# Exploring a minibinder's interface with a Setaria TPD1 homolog

The starting design is an 83-residue minibinder that lays a short strand alongside a strand of its target, TPD1 protein homolog 1A-like from Setaria, and rests two helices on the neighboring surface. All structures here are computed, so every effect on binding is a prediction rather than a measurement.

Target sequence: MRDVVVTQDEGHRQSNGAKRFAVEVANRGGDAVSGIHLMCGYNFRTVRPVDTDVIVEVGHGNCLLIDGGSIAPGGTVSFGYTSYVRYDMTLLATTYDGGSS

Starting binder: PPPRRIVAGPGFRAYFRRMARVFLPYLRRALETNPDGDFTDEEIRAIAAPAEGAPVLAFLLEVYRALPPEERAELREELRAAQ

Here is the predicted structure of the unmutated complex.
Amino acid sequence: MRDVVVTQDEGHRQSNGAKRFAVEVANRGGDAVSGIHLMCGYNFRTVRPVDTDVIVEVGHGNCLLIDGGSIAPGGTVSFGYTSYVRYDMTLLATTYDGGSS
Amino acid sequence: PPPRRIVAGPGFRAYFRRMARVFLPYLRRALETNPDGDFTDEEIRAIAAPAEGAPVLAFLLEVYRALPPEERAELREELRAAQ
Repeated sequence: MRDVVVTQDEGHRQSNGAKRFAVEVANRGGDAVSGIHLMCGYNFRTVRPVDTDVIVEVGHGNCLLIDGGSIAPGGTVSFGYTSYVRYDMTLLATTYDGGSS
Repeated sequence: PPPRRIVAGPGFRAYFRRMARVFLPYLRRALETNPDGDFTDEEIRAIAAPAEGAPVLAFLLEVYRALPPEERAELREELRAAQ
């Protein structure tokens, strides 16, 4: 699965010992993708709540991006989290809509 | 228009193996009943409904059935070998 790319940048340590992580999910393909699930890590915990309009855990380290919505070809969805540990955000699955672009 | 299709990402196989420890009785029974693993939507609903964590179990089965047959067989054999 090379059309959907997940990248993550680690920021500097804050005064409280936590770091800010910036995650980007890019659709580099020619078709819209939806139903994007990330492995957000075991016991996904953040210092501040992440934007639940963008990402929410459905259980067992399985996170759903943008409530299963679509990313258009060439589109990107970004979110950040603040945590003491990095969560890999590995892509678990996507859905390709037939006939939609 | 072509139907919607689920495609497993690079993290799915590792995730499935980890979740096998959580859902082992359900996964074993499902694959004993349907060894090919080509579950219908109705079968997935029935298998997942009684489980705590039903949405995750349904997710596992939905993506599993979309895997190439060789990958399904590999995971099935790993599940049979699990303690």

Binder residues R5, V7, G9 and G11 form backbone hydrogen bonds with target residues Y96, T94, L92 and L91, respectively. The binder's first and third helices gather around target H60 and cover nearby H37, M39 and L92. Each round mutates the reference, meaning the best design so far, and is compared with it.

## The helical face and the adjoining loops

Round 1. Binder V56, in the third helix, rests against target G59 and H60. What does V56->I do?

Prediction: Binding is computed to be about the same, and the reference stays. Isoleucine keeps those contacts and also reaches target V58 and N62, but its extra carbon brings no evident benefit.

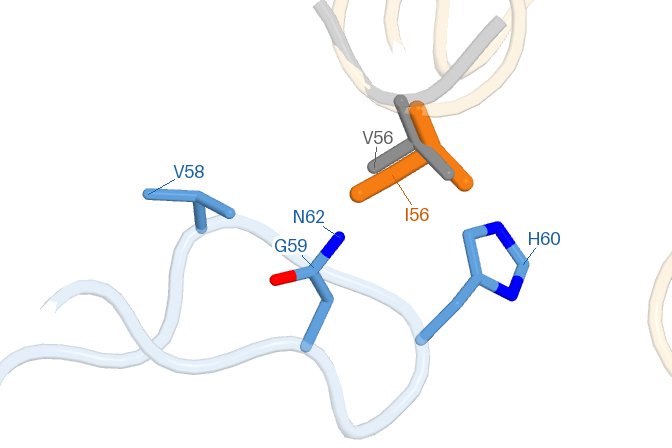
V56->I beside target V58, G59, H60 and N62, with the old side chain gray, the new one orange and target residues blue. Each close-up shows one of several predicted models, with close polar atoms joined by dashes; the discussion ignores those that don't recur across predictions.

Round 2. Binder R4 lies against target T95 and D97, while Y15, in the first helix, touches target M39 and L92 and hydrogen-bonds to the H60 backbone. How do R4->Y and Y15->V fare together?

Prediction: The pair is predicted to bind far more weakly. Y4 keeps the arginine's partners, and V15 still meets M39 and L92 but cannot make the hydrogen bond. That loss is a plausible cause, although neither mutation is tested alone.

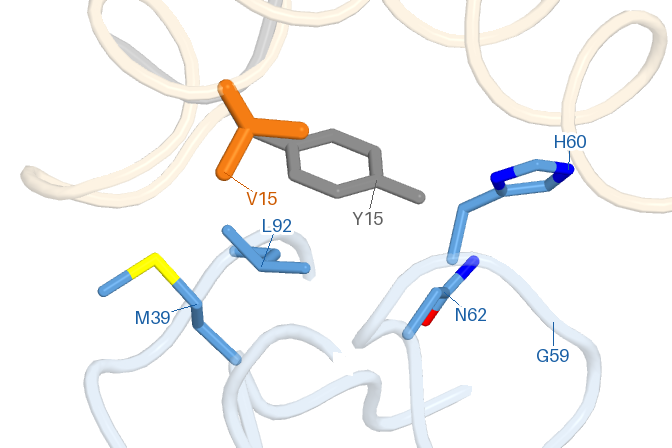
Y15->V with target M39, H60, N62 and L92.

Round 3. Binder G9, in the loop after the strand, pairs its backbone with target L92. What follows from G9->E?

Prediction: The design is level with the reference by the score and is not kept. Glutamate preserves the pairing, lies along target L91 through T94 and hydrogen-bonds to T94. Contacts lost elsewhere, including binder P10 with target L91, may offset these additions.

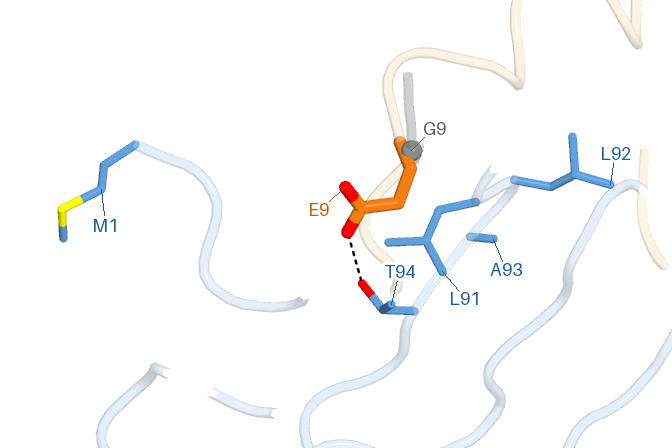
G9->E with target L91, L92, A93 and T94.

Round 4. Binder F12 only grazes target L91 and L92, whereas binder F59 sits against target H37, L92 and A93. What happens with F12->L and F59->T?

Prediction: The combination is computed to be strongly unfavorable. The binder cannot be placed reliably, so no new contacts can be described. A small, polar threonine may cover this largely nonpolar patch poorly, but this round cannot separate the mutations.

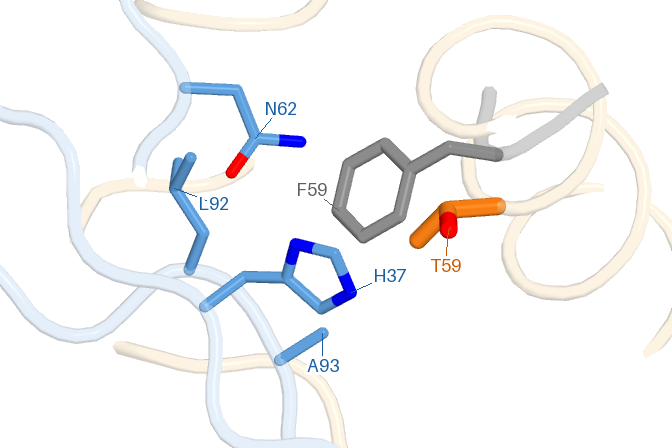
F59->T with target H37, N62, L92 and A93.

## The paired strand and the turn into the first helix

Round 5. Binder R5 both pairs with and leans on target Y96, and binder P10 touches target L91. What is the effect of R5->K with P10->F?

Prediction: Computed binding hardly changes, so the reference stands. K5 retains only the backbone bond to Y96, and F10 makes a backbone bond to L91. Backbone pairing may matter more here than side-chain identity.

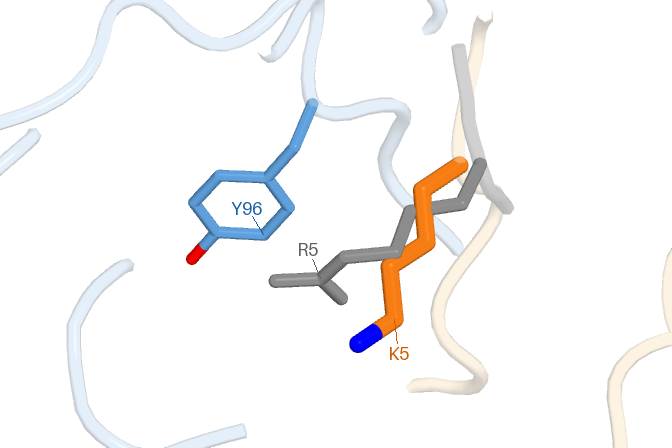
R5->K next to target Y96.

Round 6. Binder I6 has only marginal contact with target A93, T94 and T95, while binder P10 rests on target L91. How about I6->Q with P10->H?

Prediction: The pair is neither superior nor inferior by the score and is set aside. Q6 stays at the fringe of T94 and T95, and H10 meets target T90 instead. Both positions appear to accept polar side chains.

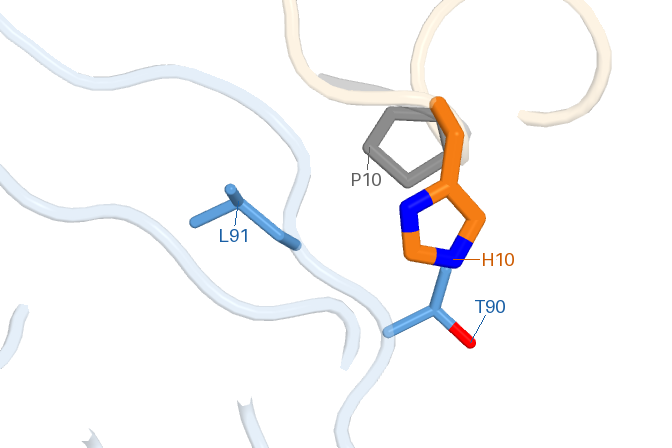
P10->H with target T90 and L91.

Round 7. Binder V7 pairs with target T94 and touches M1 and Y96, while binder F12 skims target L91 and L92. What comes of V7->I and F12->L?

Prediction: This design is predicted to bind about as well, leaving the reference in place. I7 keeps the pairing and contacts T94 and Y96, and L12 settles against target L92 and A93. Losses such as the bond from binder G11 to target L91 may balance the gains. Tolerance of L12 here points toward T59 as the problem in round 4.

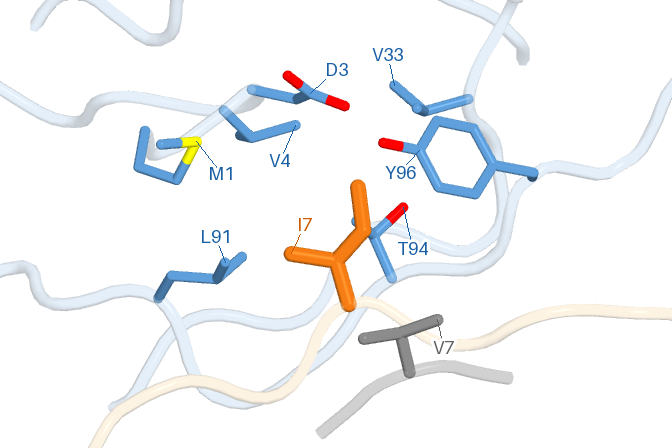
V7->I with target M1, T94 and Y96.

Round 8. Binder G9 bonds to the backbone of target L92, and binder R18 just brushes target M39. Where do G9->P and R18->E lead?

Prediction: The variant is predicted to bind much worse. E18 hydrogen-bonds to target Y42 and P9 touches target L91 and L92, but the backbone bonds from binder positions 9 and 11 disappear. Proline lacks an amide hydrogen and restricts the backbone, which could disrupt this turn, though E18 may also contribute.

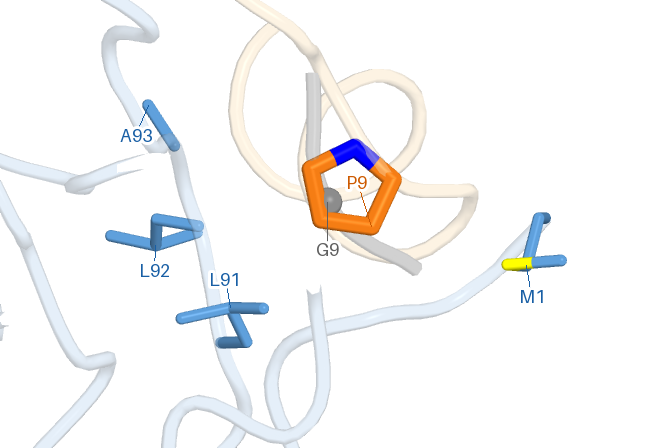
G9->P with target L91, L92 and A93.

## The surface around target H37 and H60

Round 9. The ring of binder F59 covers target H37, L92 and A93. What does F59->M change?

Prediction: The mutant is predicted to bind more tightly and becomes the reference. M59 contacts H37 and A93. Elsewhere, binder I6 reaches target A93, binder V56 reaches target N62, and the backbone of binder E52 bonds to target H60. Flexible yet still nonpolar, methionine may let the surrounding interface settle while providing coverage that threonine could not.

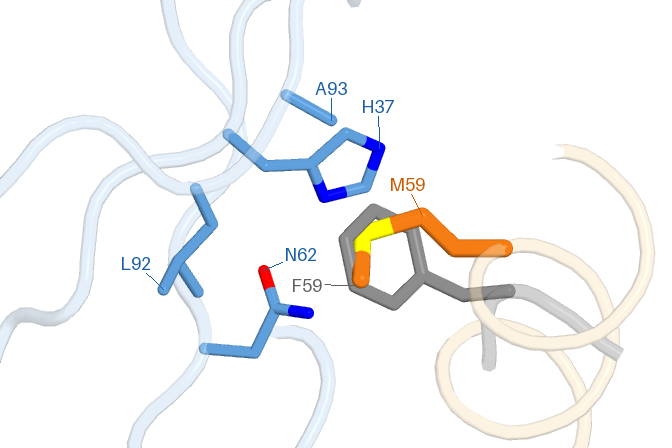
F59->M with target H37, N62, L92 and A93.

Round 10. Binder E52, in a loop, now hydrogen-bonds through its backbone to target H60. How does E52->A compare?

Prediction: The mutation is computed to be roughly neutral and is not carried forward. A52 is left with only faint contact to H60, suggesting that neither the glutamate nor this bond is essential.

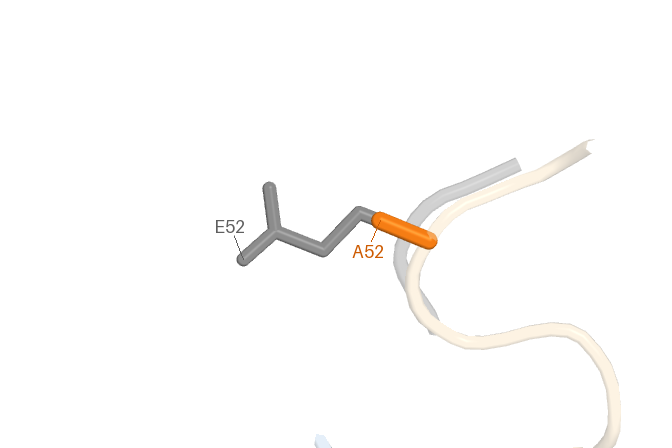
E52->A, with no target residue near enough to be drawn.

Round 11. Binder V7 pairs with target T94 and touches Y96, and binder F23 leans on target H60. What results from V7->A with F23->L?

Prediction: Modeled binding is essentially unchanged, and so is the reference. A7 keeps both interactions, while L23 scarcely reaches H60. Position 7 seems to work mainly through its backbone, and the ring at 23 looks dispensable.

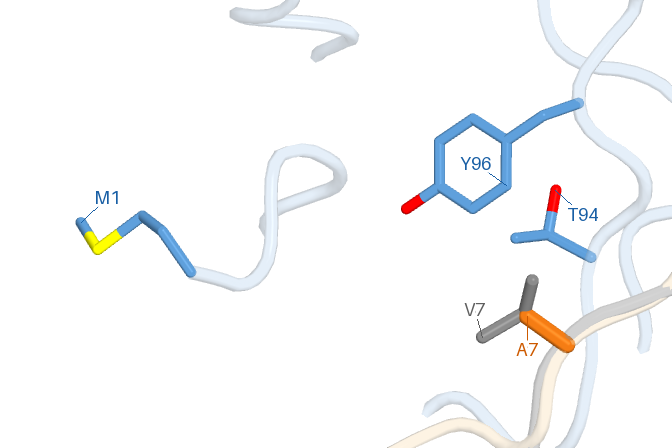
V7->A with target M1, T94 and Y96.

Round 12. In the reference, binder Y15 contacts target N62 and L92 and hydrogen-bonds to the H60 backbone. What happens with Y15->W?

Prediction: The design is far inferior by the score. Tryptophan keeps these interactions and adds target M39, yet the contacts gained by binder I6, E52 and V56 in round 9 vanish. Its larger ring may shift the binder. Together with the valine variant, this suggests that the site needs tyrosine's size as well as its hydrogen bond.

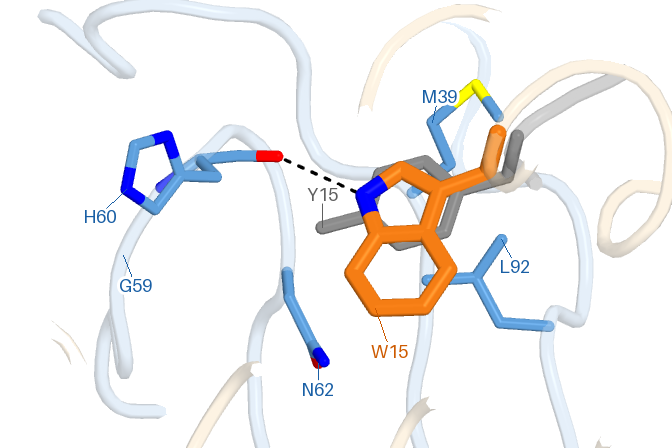
Y15->W with target M39, H60, N62 and L92.

## The target strand and the rim around H60

Round 13. Binder I6 touches target A93, and the backbone of binder E52 bonds to target H60. What do I6->T and E52->D do together?

Prediction: The pair is computed to be favorable, and both mutations join M59 in the reference. T6 hydrogen-bonds to target T95, D52 keeps the bond to H60, and binder M59 gains contact with target L92. Threonine suits a strand and offers T95 a hydroxyl partner, which may explain the gain, but neither mutation can be credited alone.

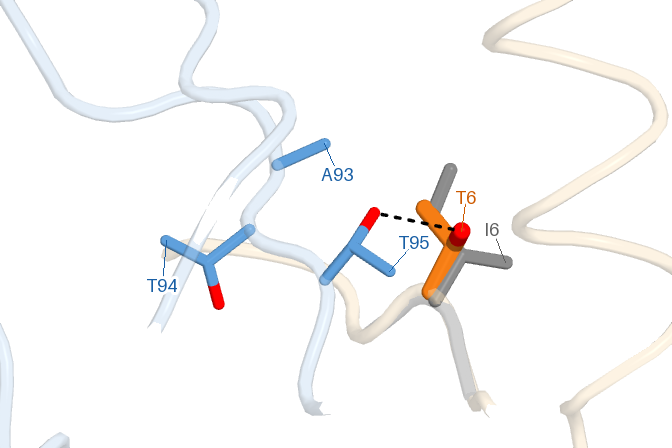
I6->T with target A93, T94 and T95.

Round 14. Binder A8, in the strand, makes only glancing contact with target L92. How does A8->R fare?

Prediction: The mutant is predicted to bind far more weakly. R8 still hardly meets L92, while binder V22, F23 and D52 lose contact with target H60 and binder A51 bonds to it instead. The local contacts do not explain this result, though the long, charged side chain might disturb the binder's own packing.

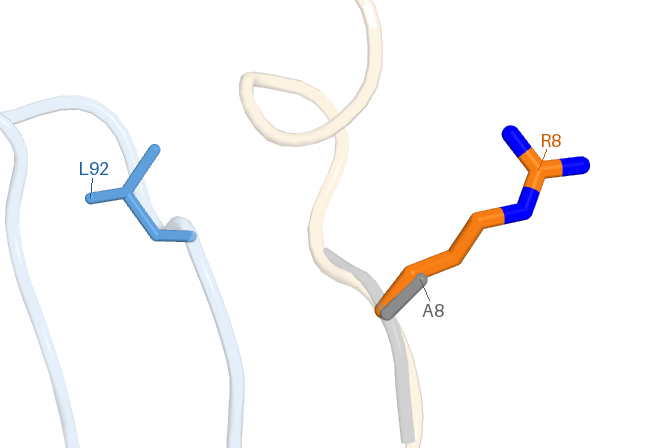
A8->R near target L92.

Round 15. Binder G9 still pairs with the backbone of target L92. What is the effect of G9->A?

Prediction: Alanine is computed to be unfavorable. It keeps the pairing and touches target M1, L91 and L92, but binder P10 and G11 let go of L91, and binder D52 loses its bond to target H60. Size alone cannot be the reason, since glutamate is tolerated in round 3. The G11 bond, kept with glutamate but lost with alanine and proline, may matter, although round 7 loses it without a net penalty.

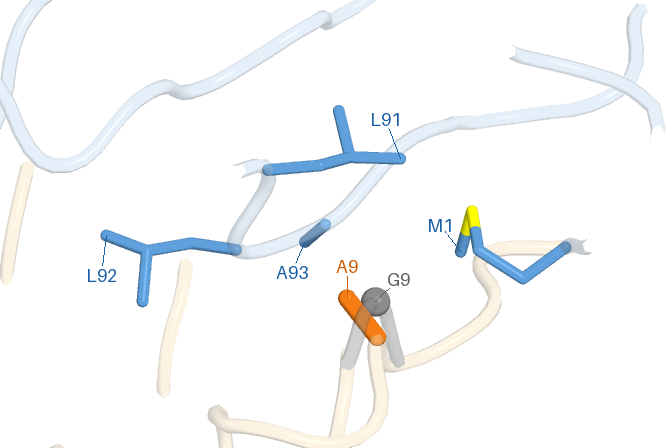
G9->A with target M1, L91, L92 and A93.

Round 16. Binder V22 touches target H60, and binder V56 spans target V58, G59, H60 and N62. What follows from V22->M with V56->L?

Prediction: The pair is predicted to bind much worse. M22 still meets H60, but L56 retains only that partner. Binder F23 and D52 lose H60, and binder P55 loses target V58. Since isoleucine is tolerated at 56, branching close to the backbone may suit this surface, although M22 could share responsibility.

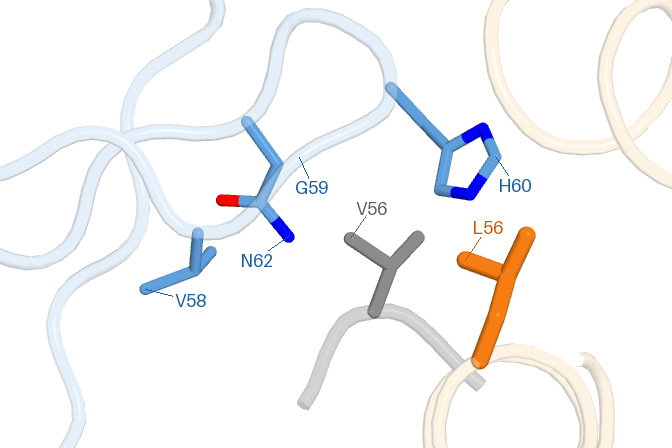
V56->L with target V58, G59, H60 and N62.

## The interface as a whole

The best design is the reference from round 13, carrying I6->T, E52->D and F59->M. It is predicted to bind better than the starting design, and its interface is modeled with confidence.

Final binder: PPPRRTVAGPGFRAYFRRMARVFLPYLRRALETNPDGDFTDEEIRAIAAPADGAPVLAMLLEVYRALPPEERAELREELRAAQ

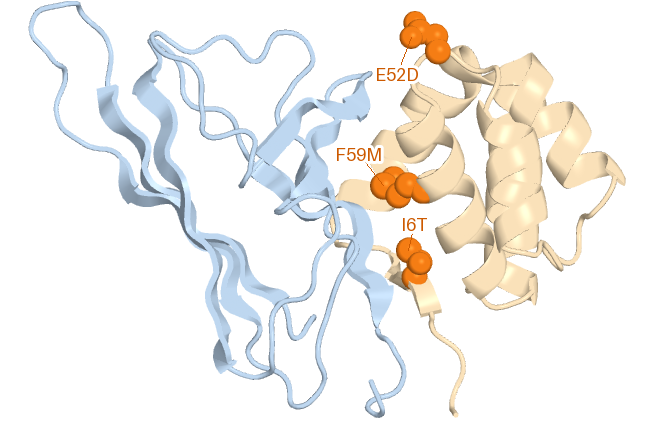
The final complex, with the target pale blue, the binder pale orange and the side chains that differ from the start as orange spheres.

What does this target want from a binder? The predictions favor backbone pairing from binder positions 5, 7, 9 and 11 to target Y96, T94, L92 and L91. Side chains at 5, 7 and 10 have some freedom, while position 9 does best with glycine or glutamate among those tried. A threonine at 6, within hydrogen-bonding reach of target T95, is favored in combination with aspartate at 52.

On the helical face, the predictions favor tyrosine at binder position 15 to bridge target L92 and the H60 backbone, valine or isoleucine at 56, and a flexible, nonpolar methionine at 59 over target H37 and A93. Nonpolar side chains at binder positions 19, 22 and 23 complete the surroundings of H60. The predictions argue against arginine at 8, alanine at 9 and tryptophan at 15. With less certainty, because each comes with another mutation, they also disfavor proline at 9, valine at 15, leucine at 56 and threonine at 59.